The starting design is a 67-residue helical minibinder that cannot be placed on its target with any confidence. That target is Soj, the sporulation initiation inhibitor protein of Bacillus subtilis.

Target sequence: MGKIIAITNQKGGVGKTTTSVNLGACLAYIGKRVLLVDIDPQGNATSGLGIEKADVEQCVYDILVDDADVIDIIKATTVENLDVIPATIQLAGAEIELVPTISREVRLKRALEAVKQNYDYIIIDCPPSLGLLTINALTASDSVVIPVQCEYYALEGLSQLLNTVRLVQKHLNTDLMIEGVLLTMLDARTNLGIQVIEEVKKYFRDKVYKTVIPRNVRLSEAPSHGKPIILYDPRSRGAEVYLDLAKEVAANG

Starting binder: SEERLRDLLRDYFEYMREFDGGTFDDVDLSDMDLDNMTLDELLDVYDEAAENSPQDSAEVDYNPEMQ

Predicted complex (target, then binder):
Amino acid sequence: MGKIIAITNQKGGVGKTTTSVNLGACLAYIGKRVLLVDIDPQGNATSGLGIEKADVEQCVYDILVDDADVIDIIKATTVENLDVIPATIQLAGAEIELVPTISREVRLKRALEAVKQNYDYIIIDCPPSLGLLTINALTASDSVVIPVQCEYYALEGLSQLLNTVRLVQKHLNTDLMIEGVLLTMLDARTNLGIQVIEEVKKYFRDKVYKTVIPRNVRLSEAPSHGKPIILYDPRSRGAEVYLDLAKEVAANG
Amino acid sequence: SEERLRDLLRDYFEYMREFDGGTFDDVDLSDMDLDNMTLDELLDVYDEAAENSPQDSAEVDYNPEMQ
């Protein structure tokens, strides 16, 4: 039975999409069957896997709004054992269009039931908002990974995210849990980075992953080449660290 | 149509107000008269919420000084 993990933070630029792509690719690299679901209208996870958004005829929008068959939409990637449900900008209207639909919160959950047994992990790359697309992702998920950038305002907005998680737990998905908090973009040369780590650990305690993602140029470059870090530069520090994260995630479940 | 879009946006904000206790992406919806707002007013609310959840340029941008 596959595990569904949502990667989410309301705050943009915290390593959400980088983590979705590279955790998914590294889980696949260690032999897991992985589906990445891109539910962000910007489609950065889709393009980060080398899929041209202009060539996508059906995407996650069609699953959510039009009940399209998930099997027809899943695409293989250049990473063995990693498949993707792509996103395009068409998805930007889906939040509004879903409101009058029956079962508007559970559309993604129902769609993924058809394929959940084909994968060991399903990773959902959420948009950086707490709207109906994120609610769909959380309702479908077993757990949430929260990337938190090591910077002065790291904890801003997290109370709103945690409240949304709590509301979904209460009303829509009683088994939803926080998988872990991932510290990202650490610059160890500054005292600020260390102070942020200490504050995040004080707040989240044992939910903080041991793996910390450093600021890394190769991680920032890889998306423009349409490759996860393990393919773009397998010897880089970024590749080593996301492989360590994948092992940490797989050890938990 | 514009009338349909207005109705959808009104209903979306009513849903989010009910779900999230009156605040959506740092926009306070609790005292808004959603039924009587025009499409332009509802789009202004939507744009404000989107601006409160912007992409951080540091994650999605290359650092050219690190080349």

Every structure and every change in binding described here is computed, not measured. Each candidate is made from the best design so far, called the reference, and compared with it. Swaps are always in the binder.

Introduced together into the starting design, D25W and A58Y impair predicted binding. They put large aromatic side chains in a loop and in helix 3, respectively. Neither design has a reliable pose, so contacts cannot explain the decline, and both swaps are dropped.

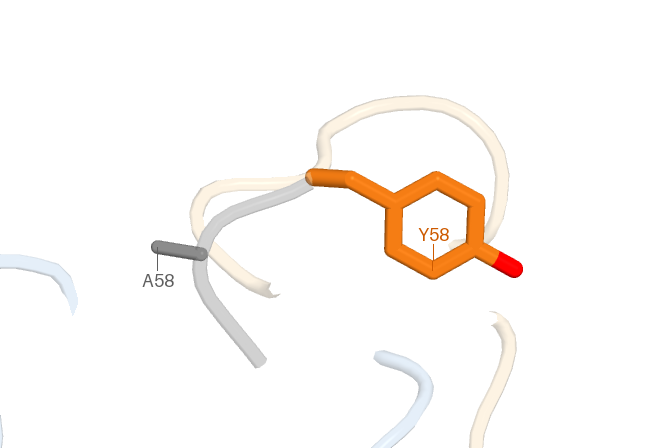
A58Y, with the old binder laid onto the new pose, the old side chain gray and the new one orange; target residues are blue in close-ups, but none is near enough to draw here. Each close-up shows one of several predicted models, with close polar atoms joined by dashes; a bond that most other predictions lack is treated as absent in the text.

Under Y46W, the predicted affinity rises. The binder now takes a definite position, with W46 of helix 2 resting against target E95 and I96. The larger ring probably gives I96 and the aliphatic part of E95 a broader surface to lie on. This candidate becomes the reference.

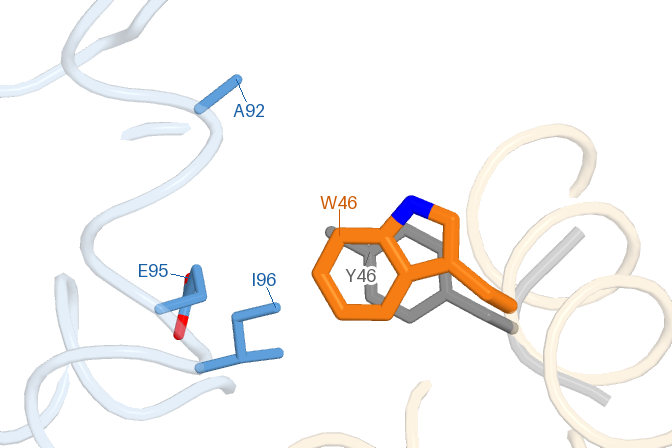
Y46W beside target A92, E95 and I96.

With F24V and D25P, the binder is predicted to hold Soj far less firmly. In the reference, loop residue F24 lies against target G131, while D25 touches target S129 and hydrogen-bonds to the backbone of L130. Valine has less reach and proline has no carboxylate, so either could explain why the candidate loses its defined pose. Neither is kept.

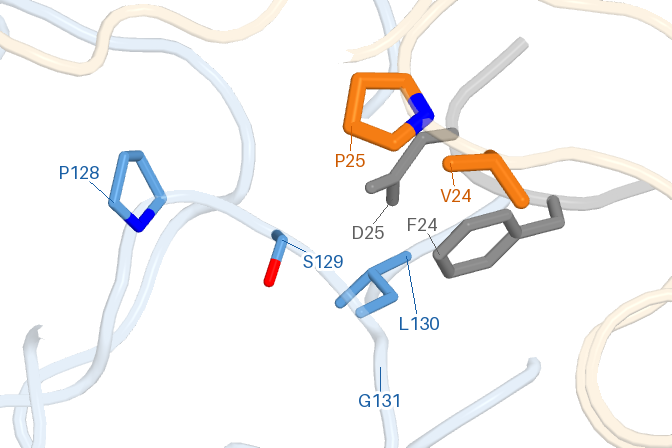
F24V and D25P with target P128, S129, L130 and G131.

The candidate carrying L5I and D26E is computed to bind more weakly than the reference. L5 of helix 1 had only grazed target I96, and loop residue D26 had hydrogen-bonded to target Q160. A longer acid may fit that bond poorly, but the new pose is too uncertain to tell which swap matters. The reference stands.

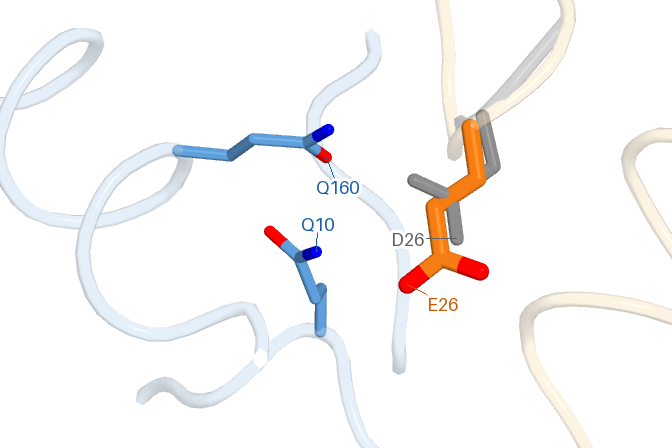
D26E with target Q10 and Q160.

Swapped into the reference, S57D leaves predicted binding about the same. Serine and aspartate alike just brush target G13 from this loop position, so the added charge seems to find no useful partner. The serine stays.

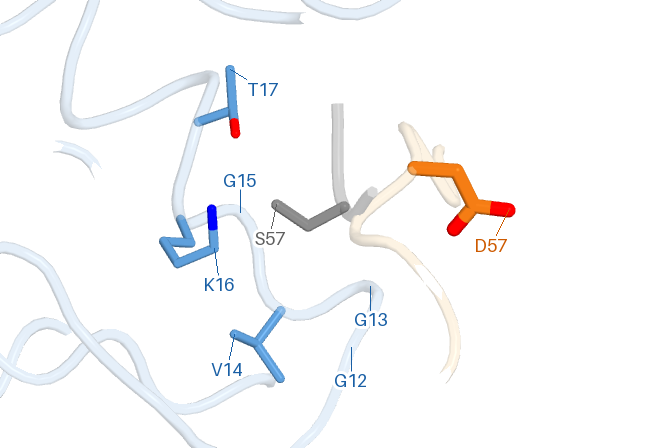
S57D near the target stretch from G12 to T17.

Under D20Y, the modelled affinity climbs sharply. The aspartate in helix 1 had hydrogen-bonded to target N163. Tyrosine instead bonds to target T164 and the L130 backbone, and lies against T164 and L167. A ring tipped with a hydroxyl appears well matched to this partly polar, partly greasy site. The pose shifts, moving binder M16 from target I135 to L132, while F19 loses target L172 and D25 stops resting on target S129. The swap is carried forward.

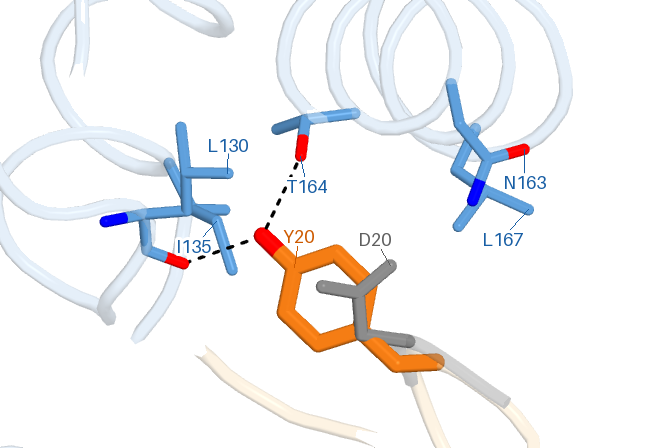
D20Y among target L130, I135, N163, T164 and L167.

With F19I and M66F, the binder is expected to grip its target much less firmly. F19 of helix 1 had nestled against target I135 and L167, whereas M66 of helix 3 had no lasting contact. The candidate has no dependable pose. Loss of the ring at 19 is the likelier cause, though the pairing leaves this unproven, and both swaps are discarded.

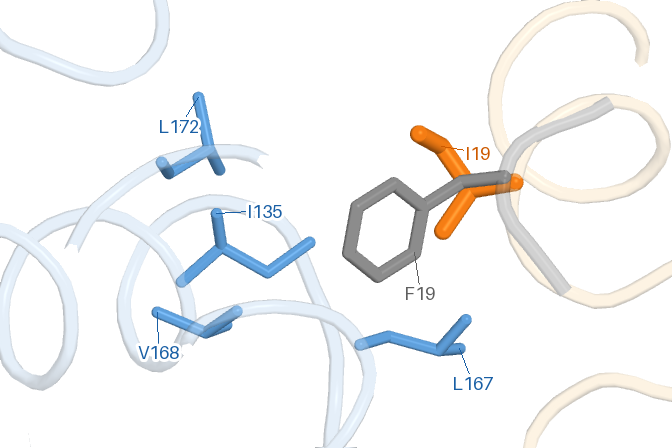
F19I with target I135, L167, V168 and L172.

The P64V candidate is predicted to bind about as strongly as the reference. Neither side chain makes a steady contact from this position in helix 3. The pose shifts and binder P54 meets target G12, to no evident benefit, so the reference is unchanged.

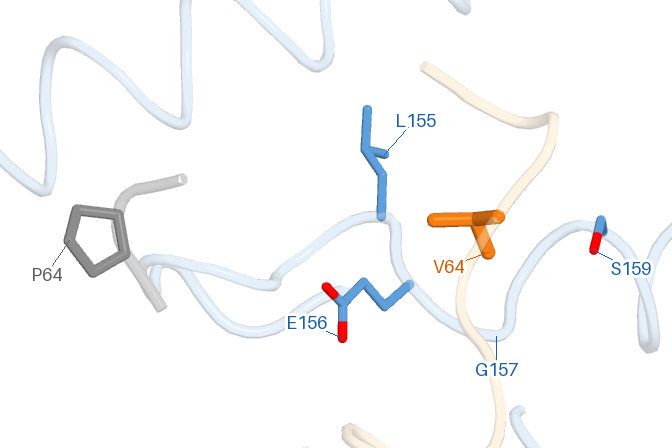
P64V, with the old binder laid onto the new pose, near target L155, E156, G157 and S159.

Placed in the reference, S53N hardly alters computed binding. Both small polar residues sit against target S129 from helix 2. In a shifted pose, binder D56 hydrogen-bonds to the backbone of target G13 and binder E59 meets target G15, yet these additions bring no clear advantage. The swap is not adopted.

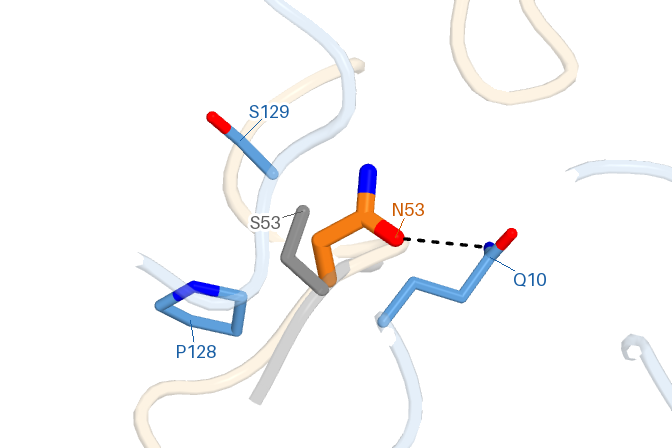
S53N with target Q10, P128 and S129.

Under F19M and Y62F, the predicted affinity falls steeply. The pose shifts, and methionine keeps the contact with target I135 but loses L167. Position 62 in helix 3 has no steady partner before or after. This suggests, without isolating the cause, that a flexible chain cannot replace the ring at 19. The pair is set aside.

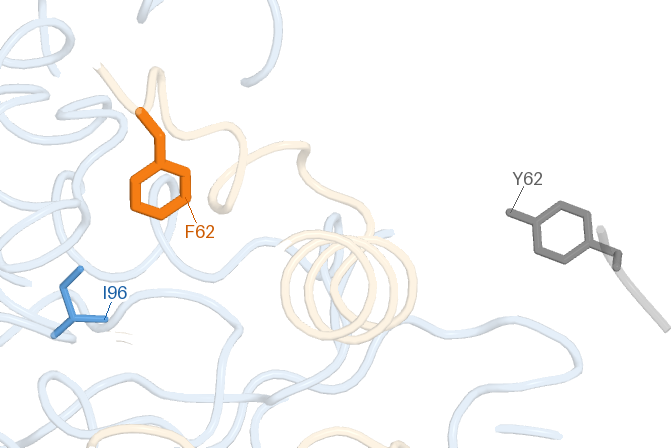
Y62F, with the old binder laid onto the new pose, near target I96.

With F24Q and V60E, the modelled hold on Soj is far looser. F24 had covered target L130 and G131. In a different pose, glutamine rests on target Q160 and hydrogen-bonds to its backbone and to T164. Position 60 in helix 3 makes no stable contact in either design. The new bonds may be poor compensation for a buried ring, although the added charge could also contribute. Neither swap is retained.

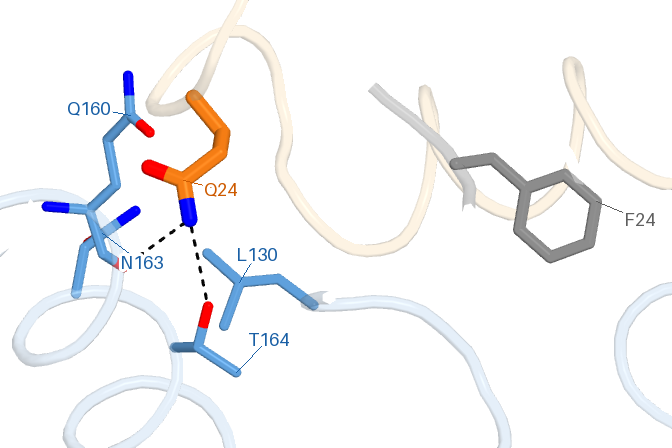
F24Q, with the old binder laid onto the new pose, among target L130, Q160, N163 and T164.

A candidate with F19Y alone is computed to bind far more weakly than the reference. Adding only a hydroxyl to the ring that lay against target I135 and L167 leaves the binder without a trustworthy pose. A polar group is probably costly to bury there. Taken with the isoleucine and methionine candidates, this points to a site that prefers a flat, wholly nonpolar side chain, and F19 remains.

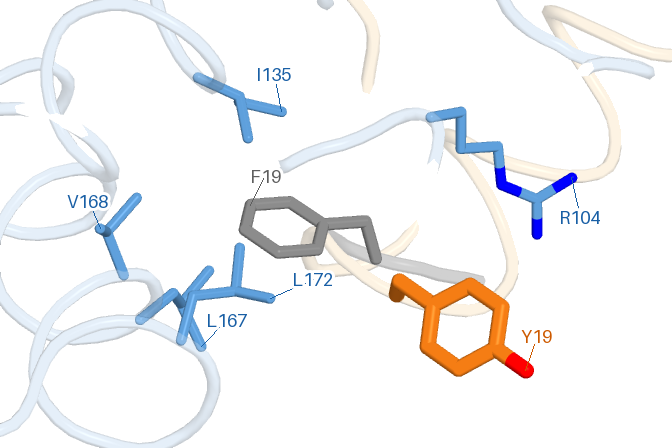
F19Y, with the variant laid onto the earlier design's pose, among target R104, I135, L167, V168 and L172.

Swapped into the reference, M16R severely impairs predicted binding. The methionine in helix 1 had fitted against target G131 and L132, and with arginine no clear pose emerges. A bulky, charged group presumably has no place on this close, nonpolar surface. Methionine is kept.

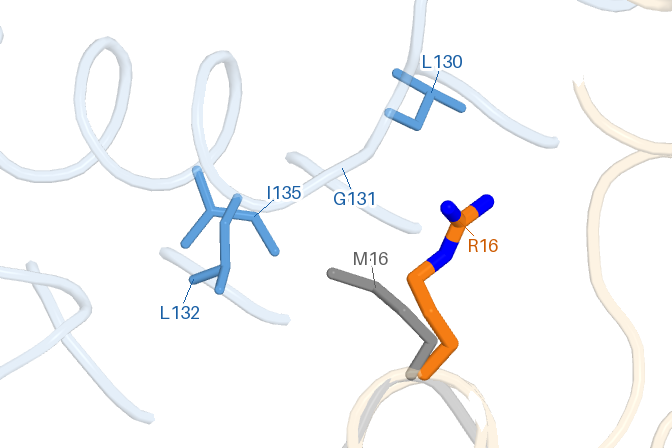
M16R with target L130, G131, L132 and I135.

Under P54G and D61L, the computed affinity moves strongly upward. Loop position 54 trades a faint contact with target G12 for one with P128. In helix 3, position 61 goes from skimming target Y153 to skimming A92, G93 and I96. Such light contacts explain little, but the pose also shifts: binder D25 now rests on and hydrogen-bonds to target S129, and binder D56 bonds to target Q42. Glycine may let the loop settle while leucine suits a less polar neighborhood. Both swaps enter the reference, with the credit undivided.

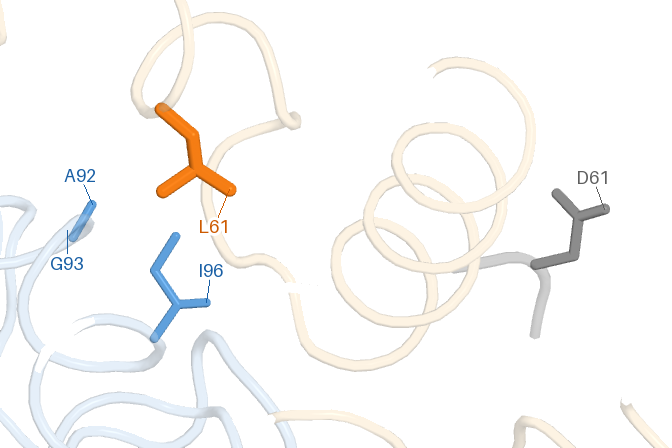
D61L, with the old binder laid onto the new pose, beside target A92, G93 and I96.

With F24L and Q55V, the binder is predicted to hold the target much less tightly. Leucine scarcely reaches target L130 and G131, which the phenylalanine covered. Loop residue V55 sits against target P41, Q42 and A92, where glutamine made only glancing contacts. Some contacts form elsewhere, including binder L9 with target I96, but the hydrogen bonds from D25 to target S129 and from D56 to target Q42 disappear, as does the contact of S53 with S129. Either swap could be responsible, and both are dropped.

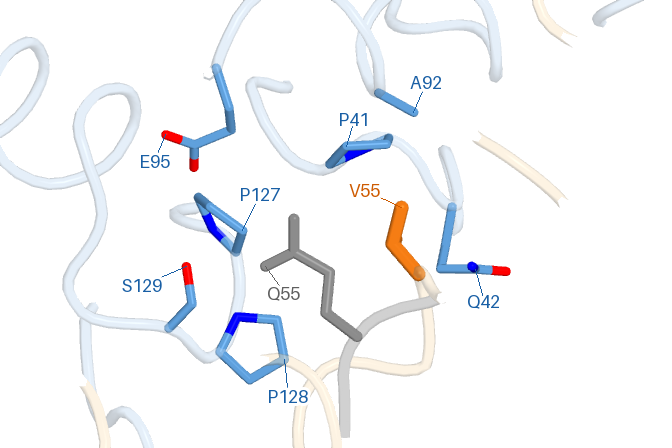
Q55V with target residues including P41, Q42, A92 and S129.

The candidate combining D25L and S53N is expected to bind more weakly than the reference. Leucine touches target L130 but cannot make the aspartate's hydrogen bonds to S129 and the L130 backbone. Position 53 leaves target S129 and only brushes Q10 and P128. Since S53N alone was neutral in an earlier reference, the lost carboxylate is the more plausible cause. The reference stands.

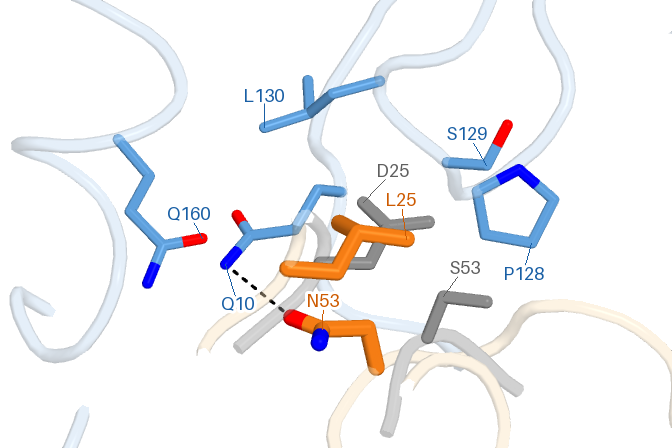
D25L and S53N with target Q10, P128, S129, L130 and Q160.

Added to the reference together, D11M and P64V boost predicted binding. In helix 1, D11 had barely reached target V99, whereas methionine lies against P100. V64 meets target I89 and Q90, where proline had no steady partner. Binder D25 gains a hydrogen bond to target Q10, and binder E65 reaches target I96, though close to the like charge of E97. Meanwhile F24 loses target L130 and V60 loses target A92. Added nonpolar contact plausibly drives the gain. P64V was neutral earlier but now touches Soj, so either swap may contribute, and both are kept.

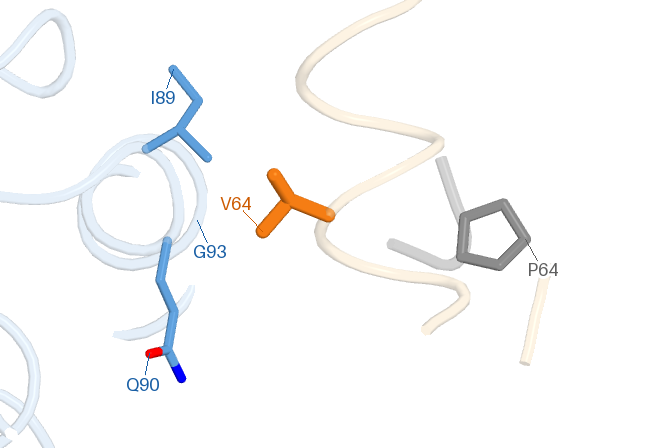
P64V, with the old binder laid onto the new pose, beside target I89, Q90 and G93.

Under L61M and E65S, the modelled affinity drops sharply. Both helix 3 positions had pressed against target I96, and E65 against E97 too. Methionine now just grazes I96, and serine makes no lasting contact. Binder F24 regains target L130, but D25 loses its bond to target Q10 and Q55 no longer rests on target S129. The lost contacts seem to outweigh any relief of charge repulsion, and the pair is discarded.

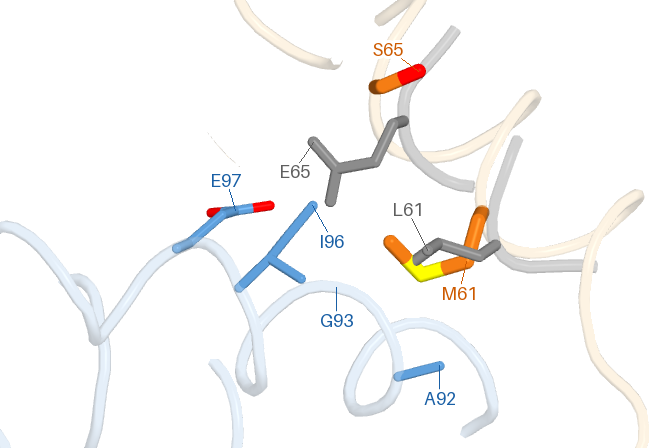
L61M and E65S with target A92, G93, I96 and E97.

The best design overall carries D11M, D20Y, Y46W, P54G, D61L and P64V. It ranks far above the start in predicted binding, and its interface is modelled with confidence.

Final binder: SEERLRDLLRMYFEYMREFYGGTFDDVDLSDMDLDNMTLDELLDVWDEAAENSGQDSAEVLYNVEMQ

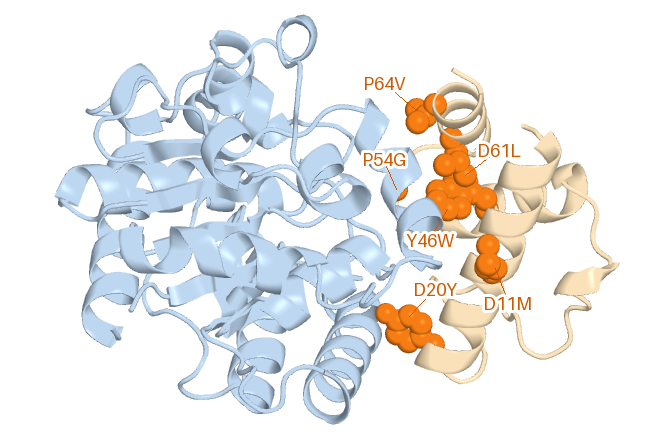
The final complex, with the target pale blue, the binder pale orange and the side chains that differ from the start as orange spheres.

Against Soj, the predictions favor a helix 1 face rich in aromatic and nonpolar side chains: methionine at 16 for target G131 and L132, phenylalanine at 19 for I135 and L167, and tyrosine at 20 to bond with T164 and the L130 backbone. Binder L8, M11, Y12 and Y15 extend this face along the target stretch from E95 to E105, though none is tested alone. Tryptophan is preferred to tyrosine at 46, against target E95 and I96.

On the evidence of paired swaps, the predictions also favor phenylalanine at 24, a hydrogen-bonding aspartate at 25, glycine at 54, and aliphatic residues at 61 and 64 facing target I96 and I89. They argue most directly against arginine at 16 and a hydroxyl on the ring at 19, and more tentatively against giving up either ring at 19 or 24 or loosening the contact of helix 3 with target I96.